# Shaping a nanobody against a protein adenylyltransferase

Our target was a protein adenylyltransferase, or possibly one domain of it: MEKEEILKLIRNLNPQIQDKYNAQIKAIFGSYVRGEETPDSDLDVLVEFNESANLLDLVELSQFLEDEIHINIDVVPIDTVRKEIKKQVMKEAILV

Our starting binder was a nanobody of 118 residues: EVQLVESGGGVVQPGGSLRLSCAASGFTDDNPPMAWYRQAAGIERELIASILGYGIINYVDSVKGRFTISRDNSENTMYLQMNSLRAEDTGLYYCARARPRRSGLDYWGQGTLVTVSS

Predicted complex (target, then binder):
């Protein structure tokens, strides 16, 4: 699945994700964006969680995305990105 | 390798307080999503408190207002301050860290026992 198709699918899923998981996917990044992915690579997604979210929202969102996209998903809360690399991540990230 | 070690459990009277600690090592990210779970005898583990990132904190209703989760990133330690303890709070308390994949928690501690009894 090409990254443009992934982005379209994520955009279509975001309303459901906000409602069910207290979250919004903001961007994709990492090897899929750089074209360096392998069959074992995770799709890295930057996610913003609202203040109502708990750990189960994160876990269930990951399962939901893997079920919908059929790619291993690495859900990264936007505020867990290390300060030292955050600028680089945001430069390469493709906004949803 | 990631390791989680709980401590601070013990025997306490109703109305008492305990502070649990979860010492963590082997993490490579900042502010990893983490949680406290508890397990009473014969019951599945239940999520009681979680901390996501810098300050998204959530509690189940039964502990809200009595328990406080916090984190000291300089010591890689998560805490659970438990006040106004009740008999139903008795159980084995686990800290946990989520991985985004596989719909599960991949890292657990061994648990620390809390007993609330007269």
């Amino acid at each position: 699945m090409e990254k443009e198709e992934i982005l379209k699918l994520i955009r279509n899923l975001n309303p459901q994700i906000q409602d069910k998981y207290n979250a919004q996917i903001k961007a994709i990044f990492g090897s899929y964006v750089r074209g360096e992915e392998t069959p074992d690579s995770d799709l890295d997604v930057l996610v913003e969680f609202n203040e109502s979210a708990n750990l189960l929202d994160l876990v269930e969102l990951s399962q939901f995305l893997e079920d919908e996209i059929h790619i291993n998903i690495d859900v990264v809360p936007i505020d867990t990105v290390r300060k030292e690399i955050k600028k680089q991540v945001m430069k390469e990230a493709i906004l949803v | 390798e990631v390791q989680l070690v709980e401590s601070g459990g013990g025997v306490v009277q109703p109305g008492g307080s305990l502070r649990l600690s979860c010492a963590a090592s082997g993490f490579t990210d900042d502010n990893p999503p983490m949680a406290w779970y508890r397990q009473a005898a014969g019951i599945e583990r239940e999520l009681i408190a979680s901390i996501l990132g810098y300050g998204i904190i959530n509690y189940v209703d039964s502990v809200k207002g009595r328990f406080t989760i916090s984190r000291d990133n300089s010591e890689n330690t998560m805490y659970l301050q438990m006040n106004s303890l009740r008999a139903e709070d008795t159980g084995l308390y686990y800290c946990a860290r989520a991985r985004p994949r596989r719909s599960g928690l991949d890292y657990w501690g061994q648990g620390t026992l809390v007993t609330v009894s007269s």

The site centred on the target's helical stretch from Leu55 to Glu66, flanked by Phe49 and its adjoining loop and by a strand leading to Asp79. All three of the nanobody's binding loops, CDR1 to CDR3, met at target Leu55. Residues are numbered sequentially along each chain, with no antibody scheme.

Every structure and effect here came from a predictive model, and real binding may differ.

## The edge by Asp79 and the central helix

We began with isoleucine in place of the binder's Pro33 and arginine in place of its Tyr54. The calculation disfavored the pair. Pro33 had rested against target Leu58, and Tyr54 against target Asp79, but now the nanobody could not be placed reliably. Neither mutation could be blamed alone, and we kept the starting sequence.

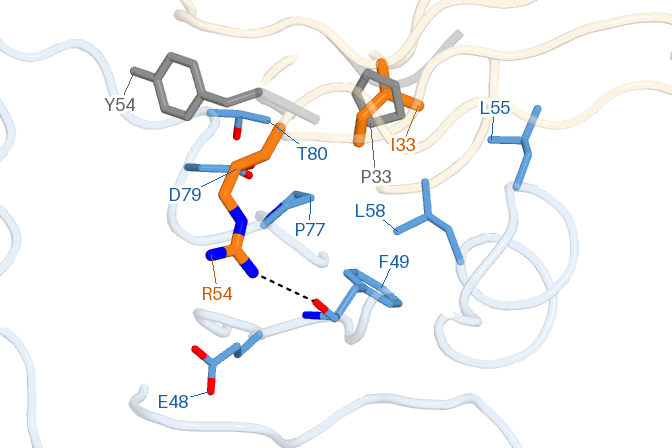
Isoleucine in place of Pro33 and arginine in place of Tyr54, near target Leu58 and Asp79, with old side chains gray, new ones orange and target residues blue. Each close-up shows one of several predicted models, with close polar atoms joined by dashes; some don't hold up in repeat predictions, and the text doesn't count them.

The next design paired arginine in place of Tyr54 with leucine in place of Asp106, and was predicted to boost binding greatly. Arg54 traded the tyrosine's packing for a hydrogen bond from its own backbone to target Asp79. Where Asp106 had lacked a steady partner, leucine settled against target Leu55 and Val59, a plausible match for that hydrophobic surface. The binder's Asn31 and Ser103 also gained hydrogen bonds to the target's backbone.

Both mutations went forward in the current lead, their contributions unseparated. In hindsight, Ile33 looked the likelier cause of the earlier setback.

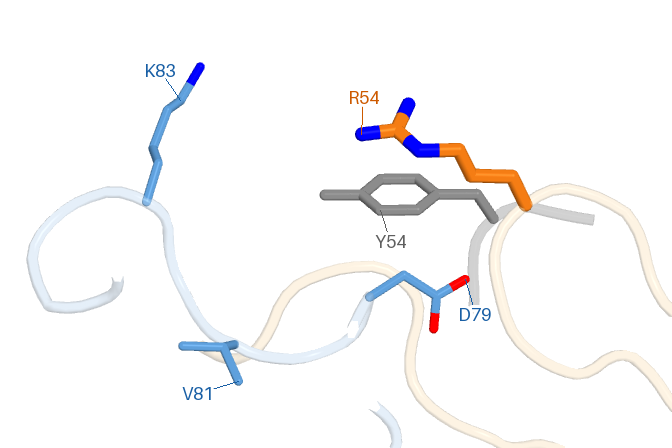
Arginine in place of Tyr54, beside target Asp79, Val81 and Lys83.

Serine in place of Gly104, in CDR3, left the prediction about level. The backbone hydrogen bond to target Ser62 survived, and the new side chain leaned on target Ser62 and Gln63. That extra contact brought no clear benefit, so glycine stayed.

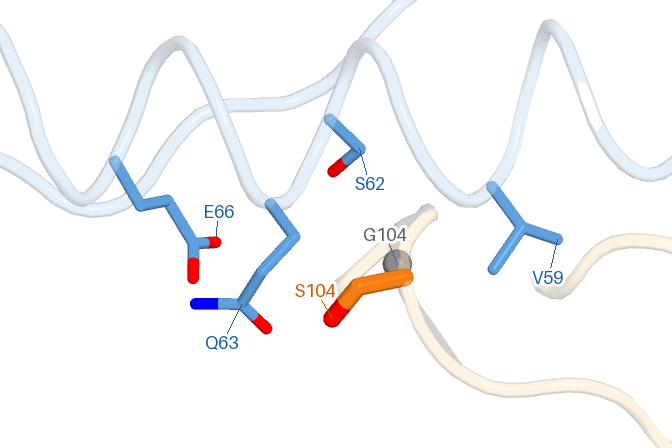
Serine in place of Gly104, near target Ser62, Gln63 and Glu66.

## The Phe49 patch

Over in CDR2, arginine in place of Ile56 was strongly disfavored. Isoleucine had lain across target Phe49, Asn50, Glu51 and Ala53. Arginine gave up Ala53 while hydrogen bonding to the backbone of target Phe49 and Asn50. Further away, CDR1 lost contacts with target Asp79 and Thr80. Perhaps accommodating a long, charged side chain disturbed the neighbouring loop.

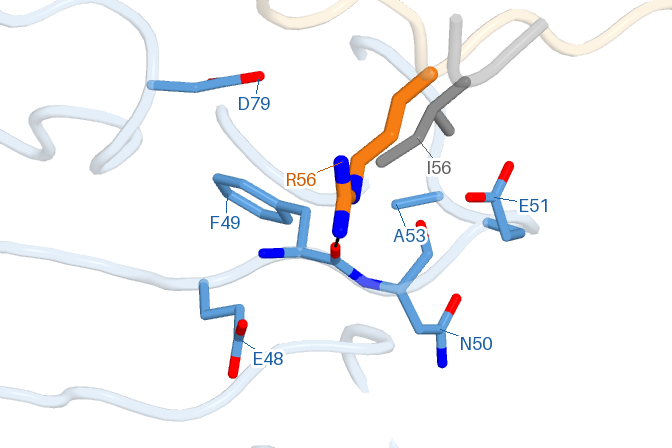
Arginine in place of Ile56, by target Phe49, Asn50, Glu51 and Ala53.

## The strand at Asp74

What about lysine in place of Ala98, in CDR3? The calculation was indifferent. Like alanine, lysine touched target Leu58, and it added a salt bridge to target Asp74 and a hydrogen bond to the backbone of target Val75. The cost of stripping water from those charges may have cancelled the gain.

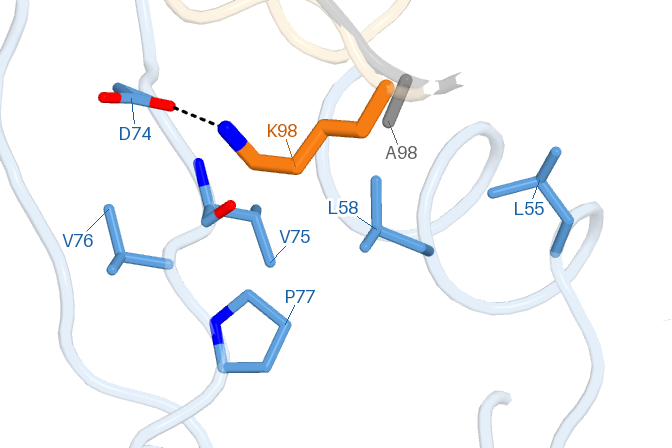
Lysine in place of Ala98, near target Leu58, Asp74 and Val75.

Arginine in place of Pro100 also made little predicted difference. Proline had only grazed target Asp74, whereas arginine lay against it and formed a salt bridge. Pairing with this acid had now brought no advantage from either position, and neither mutation was kept.

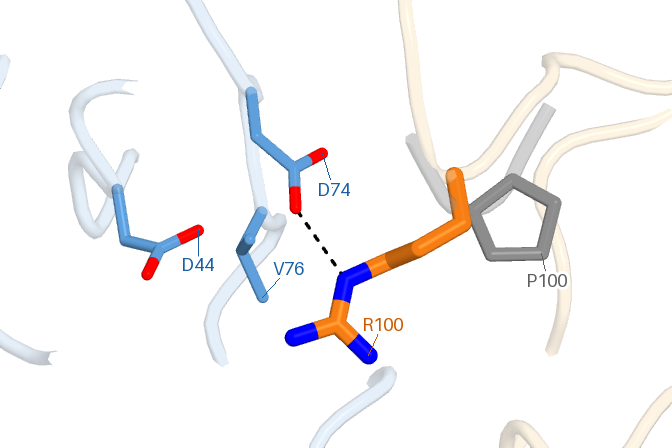
Arginine in place of Pro100, with target Asp44, Asp74 and Val76.

## Leu55 and its surroundings

Asparagine in place of Ala35, in CDR1, was predicted to diminish binding sharply. Alanine's methyl group had sat against target Leu55, and with asparagine the model found no dependable arrangement of the complex. A larger, polar group probably fitted poorly against that leucine.

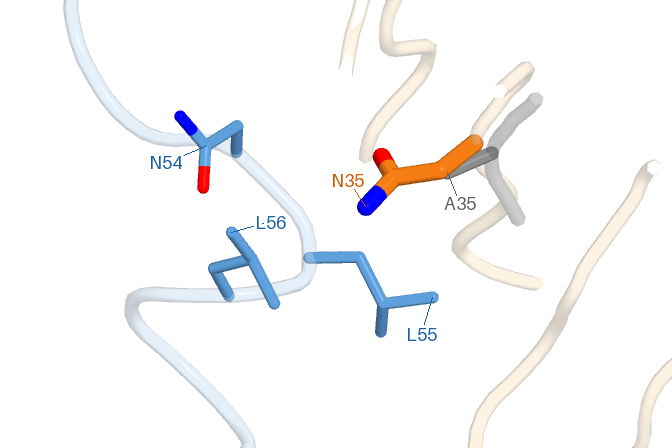
Asparagine in place of Ala35, facing target Asn54, Leu55 and Leu56.

Then came valine in place of Leu52 together with leucine in place of Ser103, a design the calculation heavily disfavored. The shorter valine still reached target Phe49 and Asn54, but no longer Ala53 or Leu55. Leu103 lost serine's packing and hydrogen bond at target Val75 and merely brushed the helix. Either loss could have mattered, and the current lead stood.

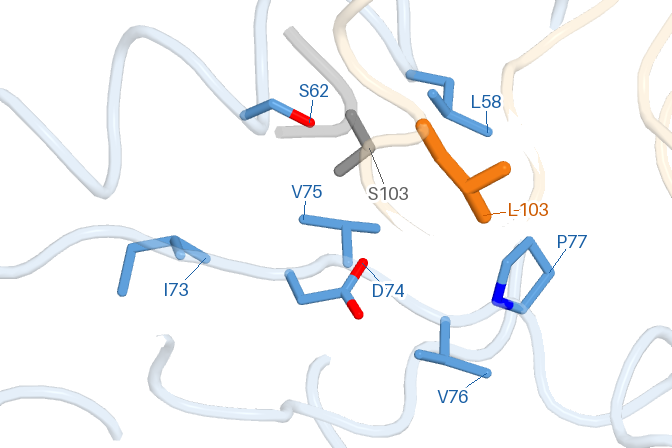
Leucine in place of Ser103, near target Ser62, Ile73 and Val75.

## The acidic flanks

With aspartate in place of Gly53 and leucine in place of Arg102, predicted binding diminished. Glycine had scarcely met target Asp79. Aspartate added packing and hydrogen bonds in that region, but brought its negative charge close to Asp79's own. Meanwhile, Leu102 lost the hydrogen bond that arginine's backbone had made to target Asp42. Adding an acid and removing a base probably suited this acidic surface poorly, though the two effects could not be separated.

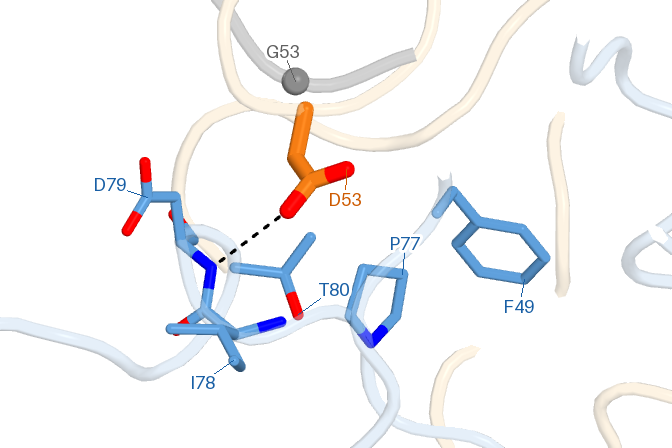
Aspartate in place of Gly53, beside target Pro77, Ile78 and Asp79.

## CDR3 along the helix

Proline in place of Ala98 was favored by the calculation. Alanine had touched only target Leu58, while the proline ring reached Leu55 as well. Nearby contacts shifted: the binder's Leu106 let go of target Leu55, and its Ser103 gained a hydrogen bond to target Ser62. A compact, nonpolar ring may have filled this spot better than alanine or lysine, and may also have stiffened the loop. This became the current lead.

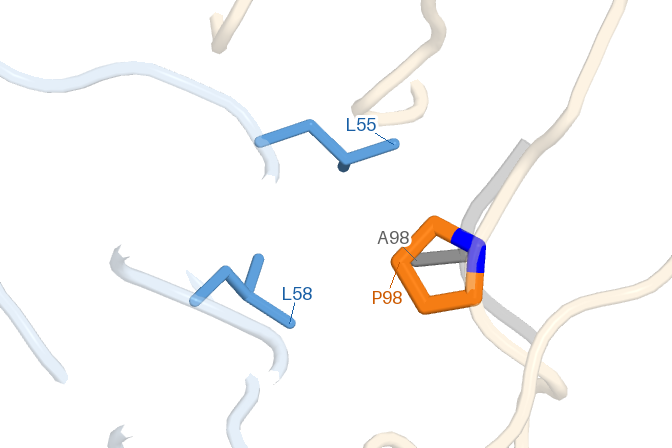
Proline in place of Ala98, with target Leu55 and Leu58.

On that background, serine in place of Gly104 came up again, and this time it was predicted to boost binding. Glycine's backbone had hydrogen bonded to target Ser62 and Gln63. Serine kept the first bond, packed against both residues and added a hydrogen bond to target Glu66, which its earlier appearance had lacked. CDR1, meanwhile, exchanged some hydrogen bonds for packing.

Pro98 may have positioned the loop so that the serine became useful, a reminder that a mutation's value depends on its neighbours. Ser104 joined the current lead.

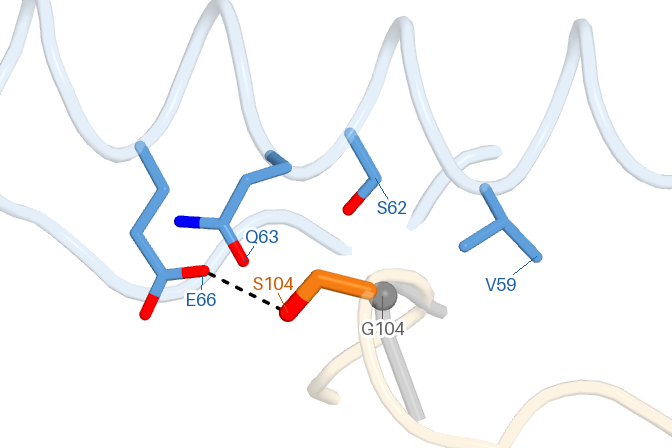
Serine in place of Gly104, alongside target Val59, Ser62, Gln63 and Glu66.

## The CDR1 loop

Valine in place of Thr28 was neither favored nor disfavored. Neither side chain made lasting contact with the target, which likely explained the indifference, and threonine remained.

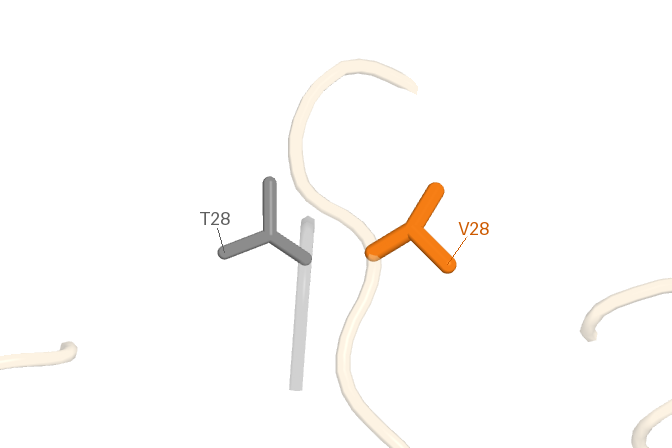
Valine in place of Thr28, with no target residue near enough to be drawn.

## CDR2 and the loop before the helix

Tyrosine in place of Ser50 caused a large drop in predicted binding. The little serine had nestled against target Asn54 and Leu55 and hydrogen bonded to the Leu55 backbone. Tyrosine bonded to the backbone of target Ala53 instead and lost Leu55 altogether, while the binder's framework residue Leu47 came away from target Leu56. The ring seemed too bulky for so close an approach.

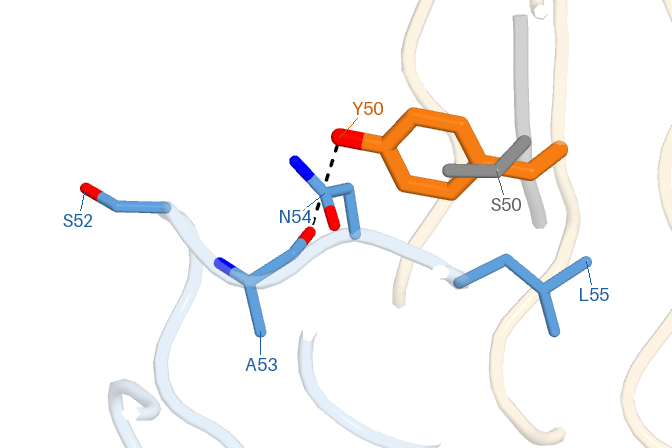
Tyrosine in place of Ser50, by target Ala53, Asn54 and Leu55.

A design with tyrosine in place of Asn58 came out about even with the current lead. Asparagine had touched target Ser52 and hydrogen bonded to the backbone of target Glu51 and Ala53. Tyrosine rested on target Asn54 instead, and CDR3 contacts shuffled. Gains and losses apparently balanced, and the mutation was set aside.

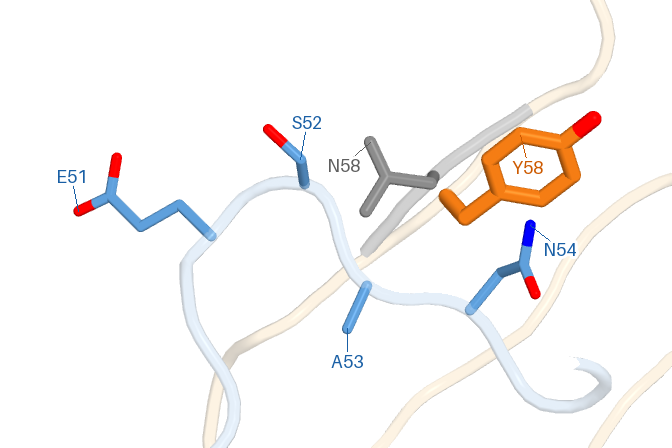
Tyrosine in place of Asn58, along target Glu51 to Asn54.

Asparagine in place of Ile56 left predicted binding essentially unchanged. Isoleucine's packing against target Phe49, Glu51 and Ala53 gave way to a hydrogen bond with the backbone of target Asn50. Isoleucine stayed, but a hydrophobic side chain appeared dispensable here, suggesting that arginine's problem had been length or charge.

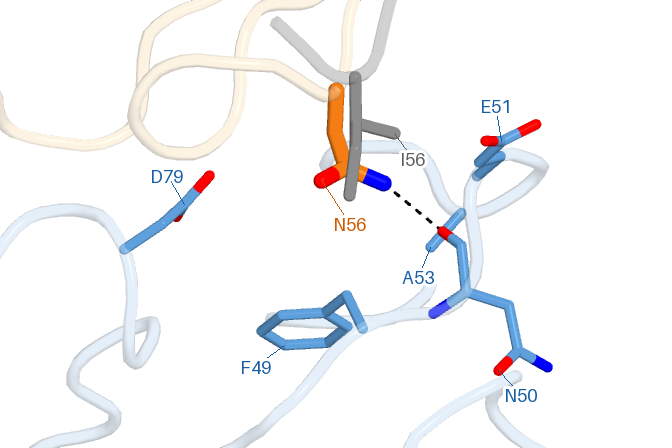
Asparagine in place of Ile56, near target Phe49, Asn50 and Glu51.

## The strand at Val75

Tryptophan in place of Ser103 was disfavored. Serine had made a backbone-to-backbone hydrogen bond with target Ile73 and had also bonded to the backbone of target Val75. Tryptophan kept a bond to Val75, added one to target Asp74 and spread onto target Leu58 and Pro77. However, the Ile73 pairing vanished and CDR1 contacts rearranged. A close fit along the strand may have mattered more than broader coverage.

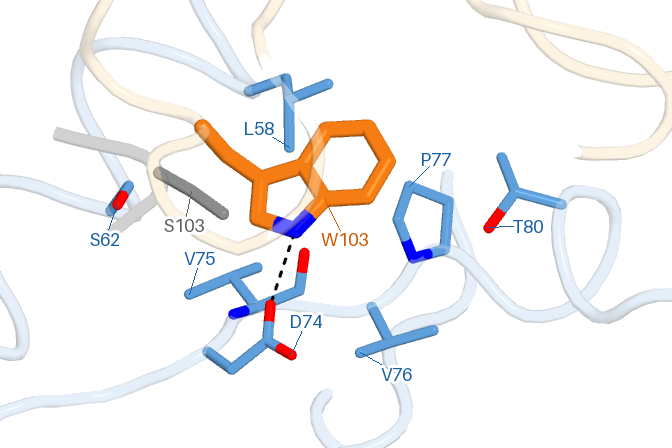
Tryptophan in place of Ser103, among target Leu58, Asp74, Val75 and Pro77.

## The whole interface

The best design overall carried arginine in place of Tyr54, proline in place of Ala98, serine in place of Gly104 and leucine in place of Asp106. The calculation strongly favored it over the start and modelled its interface with confidence.

Its sequence was: EVQLVESGGGVVQPGGSLRLSCAASGFTDDNPPMAWYRQAAGIERELIASILGRGIINYVDSVKGRFTISRDNSENTMYLQMNSLRAEDTGLYYCARPRPRRSSLLYWGQGTLVTVSS

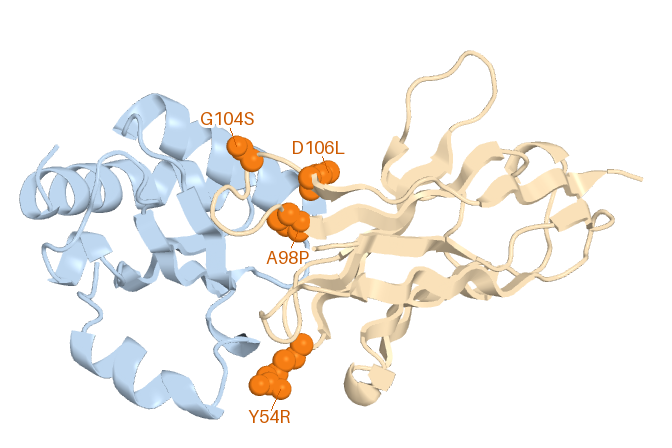
The whole final complex, with the target pale blue, the binder pale orange and the side chains that differ from the start as orange spheres.

So what did this target want? Over its Leu55, Leu58 and Val59, the predictions favored a nonpolar cover of modest side chains: the binder's Pro33, Ala35, Leu52, Pro98 and Leu106. Of those, only positions 35 and 98 were tested alone. Around that cover, they favored small hydrogen-bonding residues, with Ser50 at the start of the target's helix, Ser103 along its strand and Ser104 by its Glu66. The binder's Arg54, beside target Asp79, was favored in company with Leu106.

The predictions argued against bulky rings at binder positions 50 and 103, a larger polar residue at 35 and arginine at 56, and more tentatively against an acid beside target Asp79. Binder positions 28, 58 and 100 tolerated the mutations tried, and extra salt bridges to target Asp74 brought no expected gain in binding.